Scientist: How does a nanobody grip a patch where greasy side chains lie among charged ones, which are costly to pull out of water? That is the problem posed by this DUF4258 domain-containing protein from Candidatus Methanoperedens nitroreducens.

Target: MDFDCSQHAEMKLKERKISKSEAEDIIKNPESVFLDIETGNLVAVGERKSRPGHRLIIVYSSGERIKLITVIDTSRMEIIKMREKRGRWVRIK

Starting nanobody: QVQLQESGGGLVQAGGSLRLSCAASGQTFSIPYMGWFRQAPGKEREFVALINIAKGTAYYADSVQGRFTISRDNAETTVYLQMNSLKPEDTAVYYCAAPVGSRDSPGEILYYWGQGTQVTVSS

A model of the two together, with the target as the first chain:
Amino acid sequence: MDFDCSQHAEMKLKERKISKSEAEDIIKNPESVFLDIETGNLVAVGERKSRPGHRLIIVYSSGERIKLITVIDTSRMEIIKMREKRGRWVRIK
Amino acid sequence: QVQLQESGGGLVQAGGSLRLSCAASGQTFSIPYMGWFRQAPGKEREFVALINIAKGTAYYADSVQGRFTISRDNAETTVYLQMNSLKPEDTAVYYCAAPVGSRDSPGEILYYWGQGTQVTVSS
């Protein structure tokens, strides 16, 4: 998987101590995937195996190369549901 | 106001092909995406395919990836779903859909739906 990371996404990964391989694994095998119809970005959600009870929300664009836009680590499912509503997301997986 | 009209459904043998069409009319210049959902008897409506009208980028459900192709006609706001290698489990009512932003409920998606077209795949 060809894989770029924005400066913002690199900062978030470092801040949350999330490896790029953790993010990549979730993009490859997500619990759910959404399309943000406002931005055209994809959103993958999956369990963070290194922190039980936590999920990662990974915002990325897909073109010739995958580019990470931002990452959110949360243990609160209501955050995921609120972002889904506010993000104008269509569930595609 | 957008109206969607599907066509192209029918009965086909497993392994066969069908092509669905969906023509949009009304205020169509504001539609960012169009695509297809389907509903089999006793099941919930599920995503099949979606295409970005401006860019042509397409998205597919895992169950149809590699077998179905969505495309659009830039001159007319019309999308097509080419369905190849059809299986009995593809049997469903196929609905054309256009998800858009809601003016009355910011942050929510409003869906425009067609009336549906039946696809039946016999074994």
């Amino acid at each position: 998987m060809d894989f770029d990371c924005s400066q913002h996404a690199e900062m978030k990964l470092k801040e949350r101590k999330i490896s790029k391989s953790e993010a990549e694994d979730i993009i490859k095998n997500p619990e759910s995937v959404f399309l943000d119809i406002e931005t055209g970005n994809l959103v993958a959600v999956g369990e963070r195996k290194s922190r039980p009870g936590h999920r990662l929300i990974i915002v990325y664009s897909s073109g010739e190369r995958i580019k990470l836009i931002t990452v959110i680590d949360t243990s609160r499912m209501e955050i995921i549901k609120m972002r889904e509503k506010r993000g104008r997301w269509v569930r595609i997986k | 106001q957008v109206q969607l009209q599907e066509s192209g459904g029918g009965l086909v043998q497993a392994g066969g092909s069908l092509r669905l069409s969906c023509a949009a009319s009304g205020q169509t210049f504001s539609i960012p995406y169009m695509g297809w959902f389907r509903q089999a008897p006793g099941k919930e409506r599920e995503f099949v395919a979606l295409i970005n009208i401006a860019k042509g980028t397409a998205y597919y459900a895992d169950s149809v990836q590699g077998r179905f192709t969505i495309s659009r006609d830039n001159a007319e706001t019309t999308v097509y779903l080419q369905m190849n290698s059809l299986k009995p489990e593809d049997t469903a009512v196929y609905y054309c859909a256009a998800p858009v932003g809601s003016r009355d409920s910011p942050g929510e998606i409003l869906y425009y739906w067609g009336q549906g077209t039946q696809v039946t795949v016999s074994s």

Colleague: All structures and binding effects here come from computation, not measurement. Numbering is sequential along each chain, not an antibody scheme. Initially, nanobody Tyr33 and Tyr59 cover target Leu35 and its neighbors, framework Phe47 and Asp62 meet target Ile92 and Lys93, and CDR3 reaches target Ile37, Arg88, Trp89 and Val90. Each step edits the template, the best nanobody so far.

Scientist: Tyr33 in CDR1 lies against target Leu35 and Ile37. What does Y33F do?

Colleague: It is expected to help, and becomes the template. Phe33 keeps those contacts, and nanobody Phe47 gains target Val90. Dropping the hydroxyl probably suits these nonpolar neighbors.

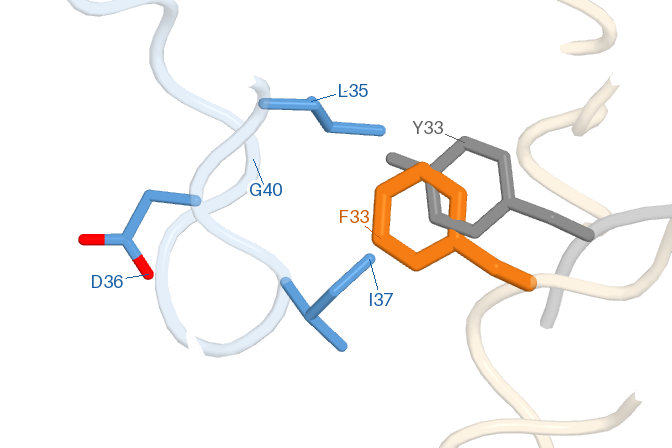
Y33F near target Leu35, Asp36, Ile37 and Gly40, with the old side chain gray, the new one orange and the target blue. The close-ups each come from a single predicted structure, whose polar contacts are dashed; only those that persist from model to model count as bonds in the text.

Scientist: And L50D/E108R/I109N/Y111M?

Colleague: Leu50 in CDR2 touches target Val90. In CDR3, Glu108 meets target Arg86, Ile109 touches target Ile37, Gly87 and Arg88 and hydrogen-bonds to the Arg86 backbone, and Tyr111 bonds to the target's Gly87 backbone. The set is predicted to be severely damaging, leaving no reliable pose. Lost hydrophobic cover and charge repulsion are both plausible causes.

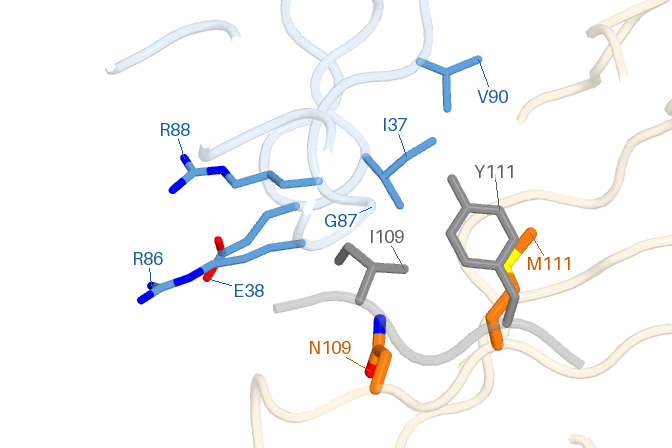
Y111M and I109N overlaid on the template's pose, near target Ile37, Arg86, Gly87 and Val90.

Scientist: Gly101 in CDR3 has no steady partner. What about G101R?

Colleague: That is predicted to be beneficial, and is kept. Arg101 forms a salt bridge with target Glu38, apparently outweighing the loss of nanobody Ile109's backbone bond.

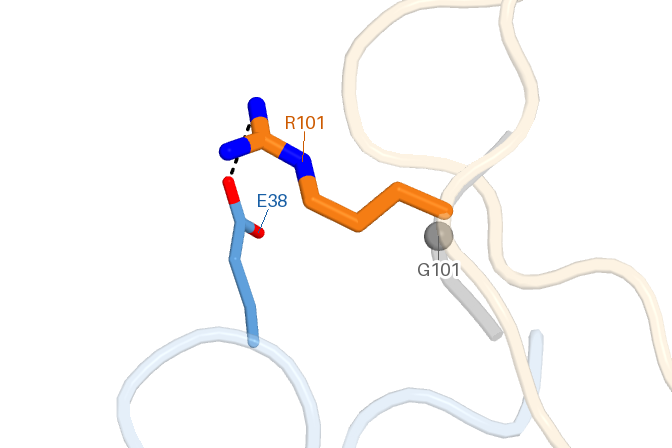
G101R beside target Glu38.

Scientist: What happens with Y59E/P99A/R101K/G107R?

Colleague: Tyr59 in CDR2 covers target Leu35, Leu42 and Ile92, and Pro99 in CDR3 touches target Ile37. Arg101 pairs with target Glu38, which Gly107 only grazes. These edits are expected to hurt badly, and no dependable pose emerges. A carboxylate among hydrophobic residues is one suspect, though nothing isolates it.

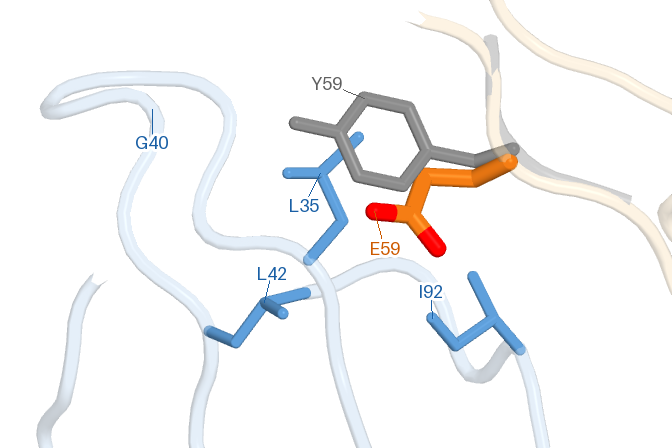
Y59E overlaid on the template's pose, near target Leu35, Gly40, Leu42 and Ile92.

Scientist: Leu110 in CDR3 makes no lasting target contact. How does L110I fare?

Colleague: It is predicted to be neutral, so the template stays. Ile110 finds no partner either.

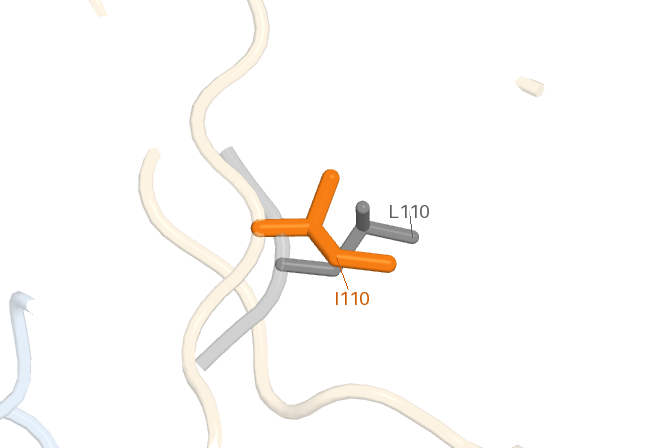
L110I, with no target residue close enough to draw.

Scientist: And S105I, at another CDR3 position without a steady contact?

Colleague: The prediction is that it is tolerated, with no gain, and it is not adopted. Ile105 stays clear of the target, so its extra hydrophobic surface presumably goes unused.

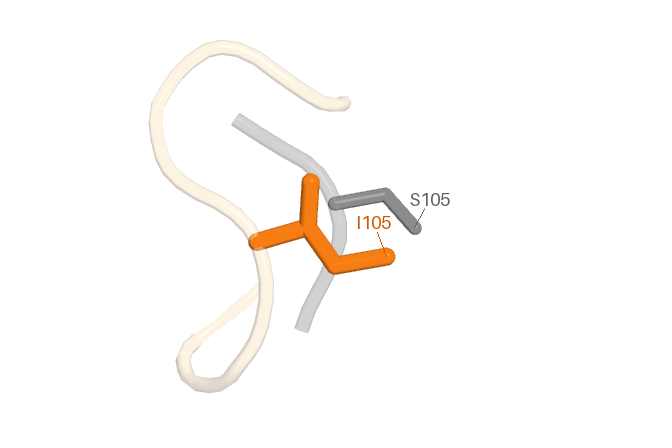
S105I, with no target residue near enough to show.

Scientist: Back to Phe33, on target Leu35 and Ile37. What about F33M?

Colleague: This is predicted to be deleterious. Met33 reaches the same residues, and nanobody Tyr59 and Ile109 gain hydrogen bonds, but Leu50 leaves target Val90 and Arg101 packs less against target Glu38. A flexible chain may support the interface less well than a ring.

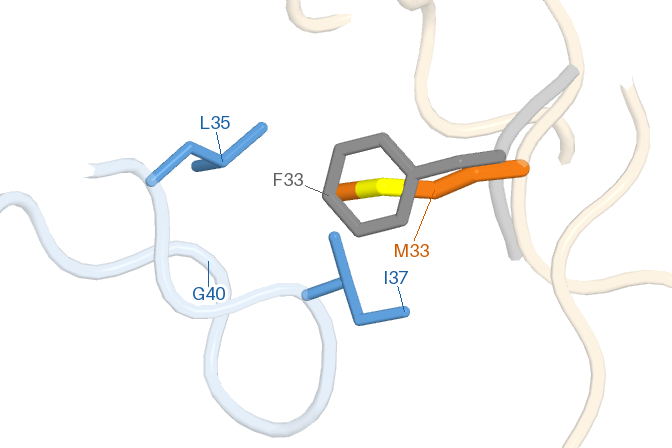
F33M beside target Leu35, Ile37 and Gly40.

Scientist: Tyr111 rests on target Gly87 and bonds to its backbone. What follows from Y111P?

Colleague: It is expected to hurt greatly. Pro111 has no stable target contact, and nanobody Phe47 loses target Val90. Proline lacks both the reach and a hydrogen-bond donor, and a new salt bridge from nanobody Asp62 to target Lys93 apparently cannot compensate.

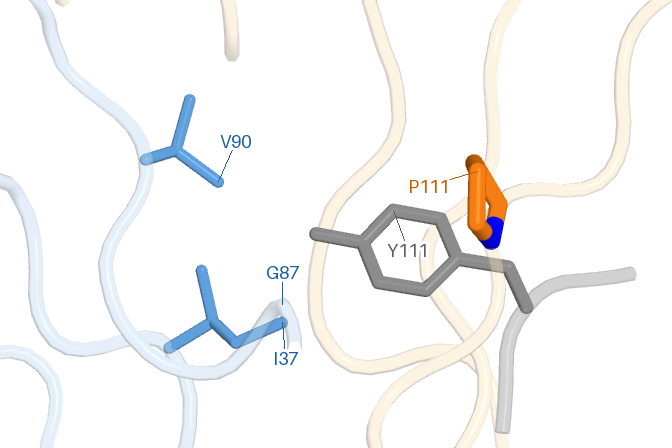
Y111P near target Ile37, Gly87 and Val90.

Scientist: And Y59I, where the tyrosine spans target Leu35, Leu42 and Ile92?

Colleague: That one is predicted to be damaging. Of those, Ile59 retains only Leu35. Nanobody Phe47 and Leu50 lose target Val90, although CDR3 shifts to touch it and gains backbone bonds. Isoleucine is hydrophobic but seems too short for this patch.

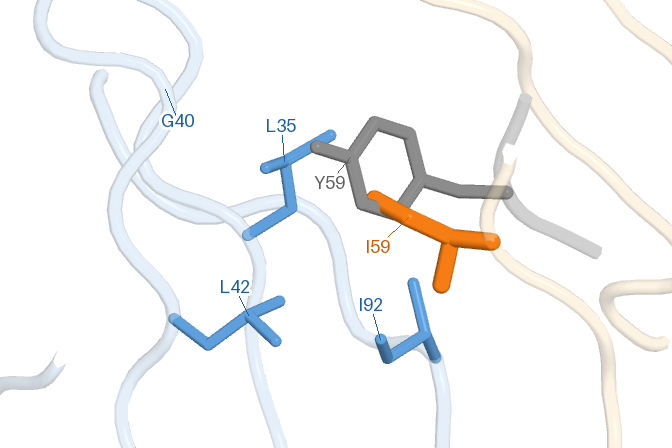
Y59I near target Leu35, Gly40, Leu42 and Ile92.

Scientist: What about P32L/S102N/L110I/Y111W?

Colleague: Pro32 in CDR1 and Ser102 and Leu110 in CDR3 have no steady partners, while Tyr111 holds target Gly87. Together the edits are predicted to be advantageous, and all enter the template. Leu32 reaches target Ile37. Trp111 keeps the hydrogen bond and adds target Ile37 and Val90, as nanobody Phe47 and Leu50 let go of Val90. Ile109 regains its backbone bond, while Asn102 and Ile110 remain unengaged. Better hydrophobic cover may explain the gain, but no single edit can claim it.

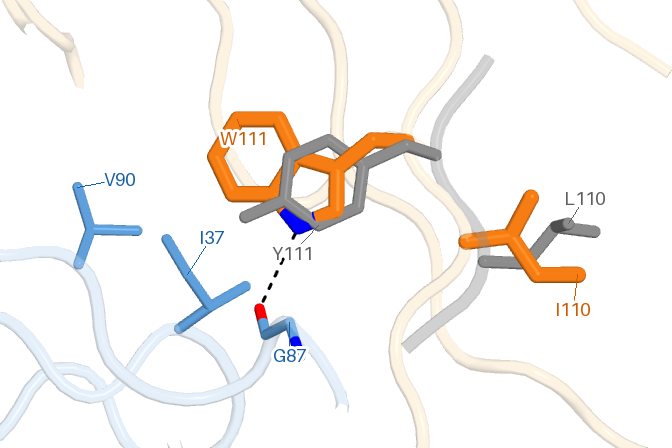
Y111W and L110I, with target Ile37, Gly87 and Val90.

Scientist: How does Y59T/P99R/E108W/I109T compare?

Colleague: Tyr59 still spans its hydrophobic patch, Pro99 touches target Ile37, Glu108 meets target Arg86, and Ile109 lies on target Ile37, Gly87 and Arg88. The combination is predicted to be strongly deleterious, with no trustworthy pose. The small threonines may leave too much uncovered, though the other edits could contribute.

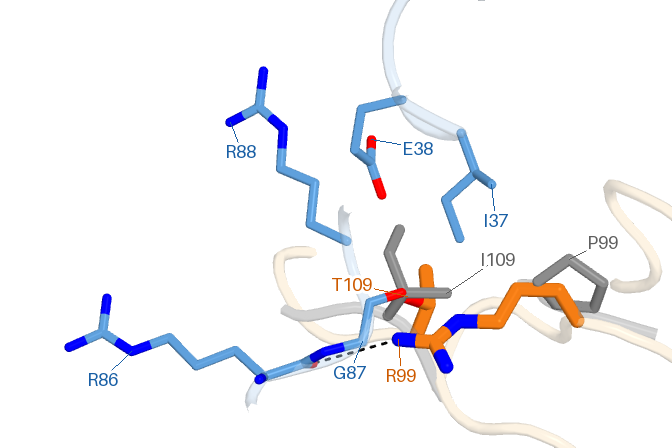
I109T and P99R overlaid on the template's pose, near target Ile37, Glu38, Arg86, Gly87 and Arg88.

Scientist: And S30G/P99A/S105I/G107D?

Colleague: Ser30 in CDR1 has no steady partner, and Pro99 touches target Ile37. Ser105 brushes target Arg86, and Gly107 brushes that residue and Arg88. These edits are expected to help, and all are carried forward. Asp107 forms salt bridges with target Arg83 and Arg88, a likely but unisolated reason. Ala99 only skims Ile37, and Gly30 and Ile105 make no lasting contact. Nanobody Leu50 regains target Val90 and Trp111 settles onto target Gly87, while Tyr59 loses target Ile92.

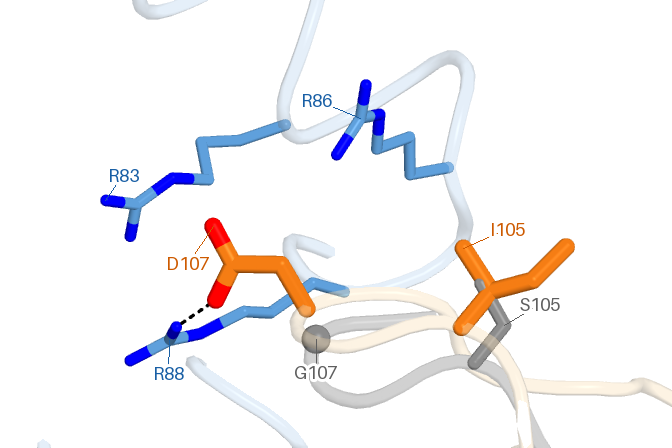
G107D and S105I, with target Arg83, Arg86 and Arg88.

Scientist: What does L32E/L50F/Y59F/R101K do?

Colleague: Leu32 touches target Ile37, Leu50 target Leu35 and Val90, and Tyr59 target Leu35 and Leu42, while Arg101 pairs with target Glu38. The prediction is that this set is highly damaging. Glu32 scarcely reaches Ile37, Phe50 trades Val90 for Ile37, and Phe59 keeps the tyrosine's partners. Lys101 touches Glu38 without the salt bridge, and nanobody Glu108 loses target Arg86. Poorer packing and lost charge pairing probably add up.

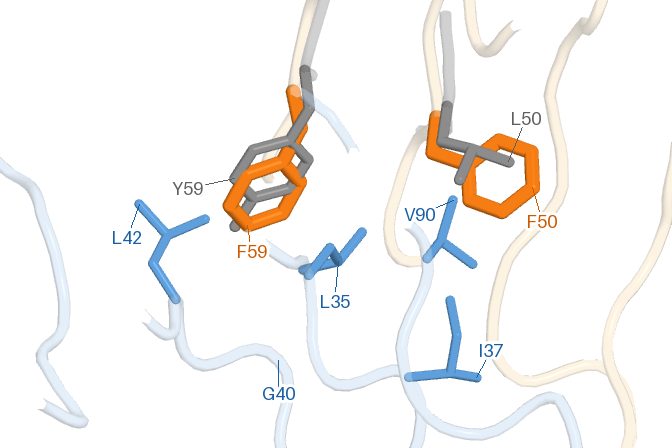
Y59F and L50F near target Leu35, Ile37, Leu42 and Val90.

Scientist: What about L50Q/A99I/I109E/W111G?

Colleague: Leu50 sits on target Leu35 and Val90, and Ala99 skims target Ile37. Ile109 and Trp111 both cover target Ile37 and Gly87, also reaching Arg88 and Val90 respectively. This is expected to hurt severely, and no credible pose remains. Stripping so much nonpolar surface is the likely cause.

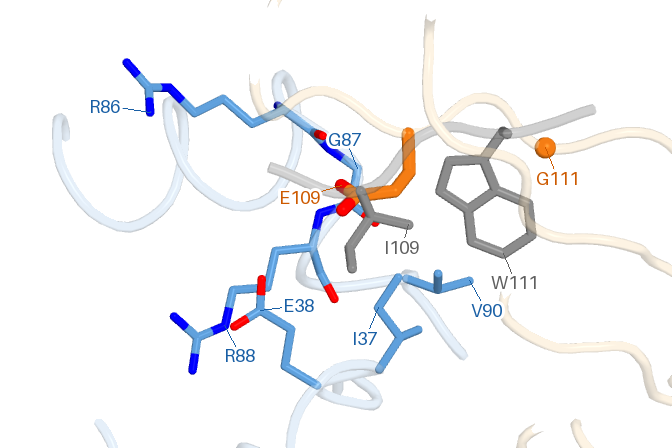
I109E and W111G overlaid on the template's pose, near target Ile37, Gly87, Arg88 and Val90.

Scientist: Ile31 in CDR1 has no steady target contact. And I31V?

Colleague: It is predicted to be neutral, and the template is unchanged. Val31 is likewise unengaged, so the missing carbon probably matters little.

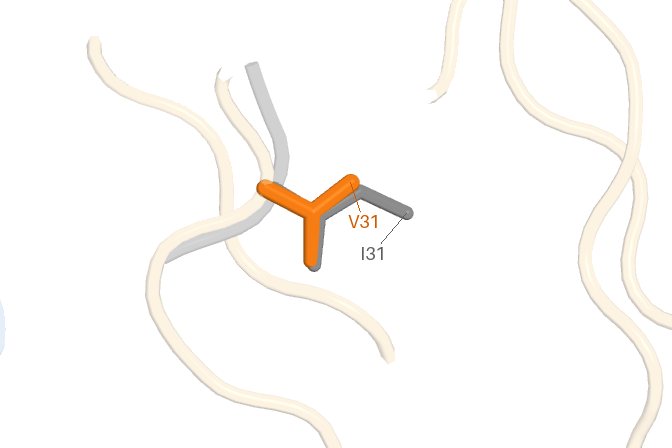
I31V, with no target residue within drawing range.

Scientist: Phe33 now touches target Leu35, Ile37 and Gly40. How does F33T fare?

Colleague: It is predicted to be very deleterious. Thr33 merely grazes Ile37, and nanobody Glu108 loses target Arg86. A short, polar side chain seemingly cannot fill the ring's space.

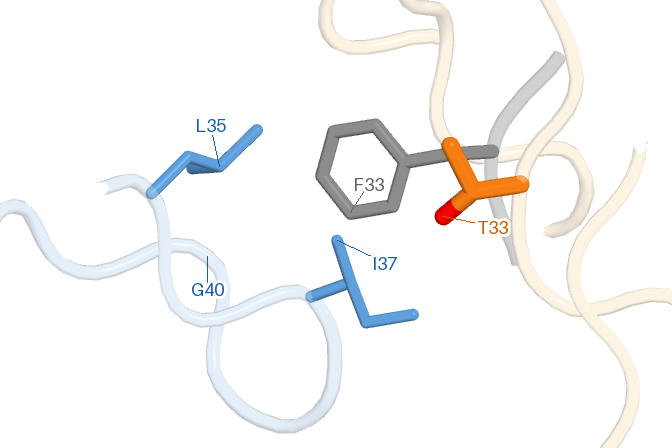
F33T beside target Leu35, Ile37 and Gly40.

Scientist: And Y59N/A99G/R101P/P106D?

Colleague: Tyr59 covers target Leu35 and Leu42, and Arg101 pairs with target Glu38. Ala99 and Pro106, both in CDR3, lightly touch target Ile37 and Arg86 respectively. The edits are expected to hurt greatly, leaving the pose unresolved. Removing the ring and the charge while altering the loop's flexibility offers several inseparable explanations.

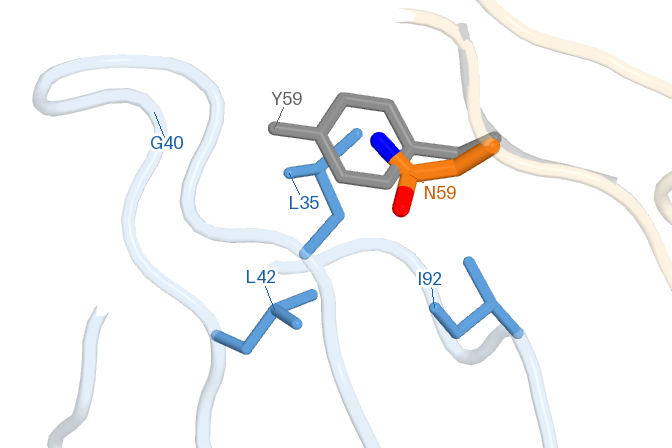
Y59N overlaid on the template's pose, near target Leu35, Gly40, Leu42 and Ile92.

Scientist: Which design comes out best overall?

Colleague: The one carrying S30G/P32L/Y33F/P99A/G101R/S102N/S105I/G107D/L110I/Y111W. It is predicted to bind far better than the start, with a confidently modelled interface.

Final nanobody: QVQLQESGGGLVQAGGSLRLSCAASGQTFGILFMGWFRQAPGKEREFVALINIAKGTAYYADSVQGRFTISRDNAETTVYLQMNSLKPEDTAVYYCAAAVRNRDIPDEIIWYWGQGTQVTVSS

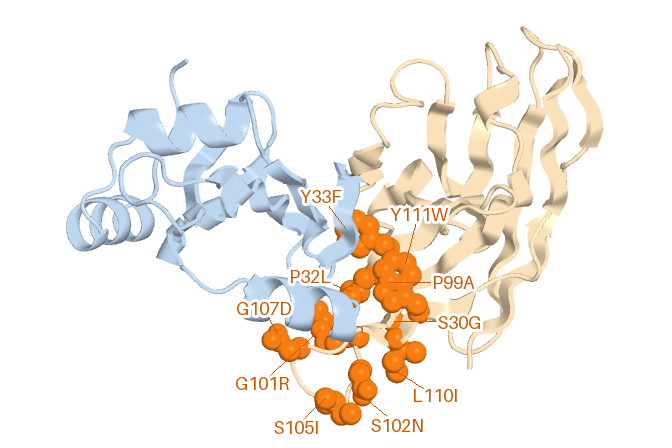
The final complex, with the target pale blue, the nanobody pale orange and the side chains that differ from the start as orange spheres.

Scientist: So what does this target want from a binder?

Colleague: The predictions favor broad hydrophobic cover of target Leu35, Ile37, Leu42 and Val90. On the nanobody, that means phenylalanine at 33, a ring such as tyrosine at 59, and aliphatic side chains at 32, 50 and 109, with framework Phe37 and Phe47 on target Val90 and Ile92. Position 111 favors a large aromatic that can donate a hydrogen bond to the target's Gly87 backbone.

Around that core they favor complementary charges: nanobody Arg101 for target Glu38, and nanobody Asp107 for target Arg83 and Arg88. The evidence is firmest at 33, 59, 101 and 111, which were each edited alone, while the swaps at 31, 105 and 110 make little predicted difference. The predictions argue against shrinking the aromatic residues or, on the evidence of combined edits, putting polar or charged groups where the binder covers the hydrophobic patch.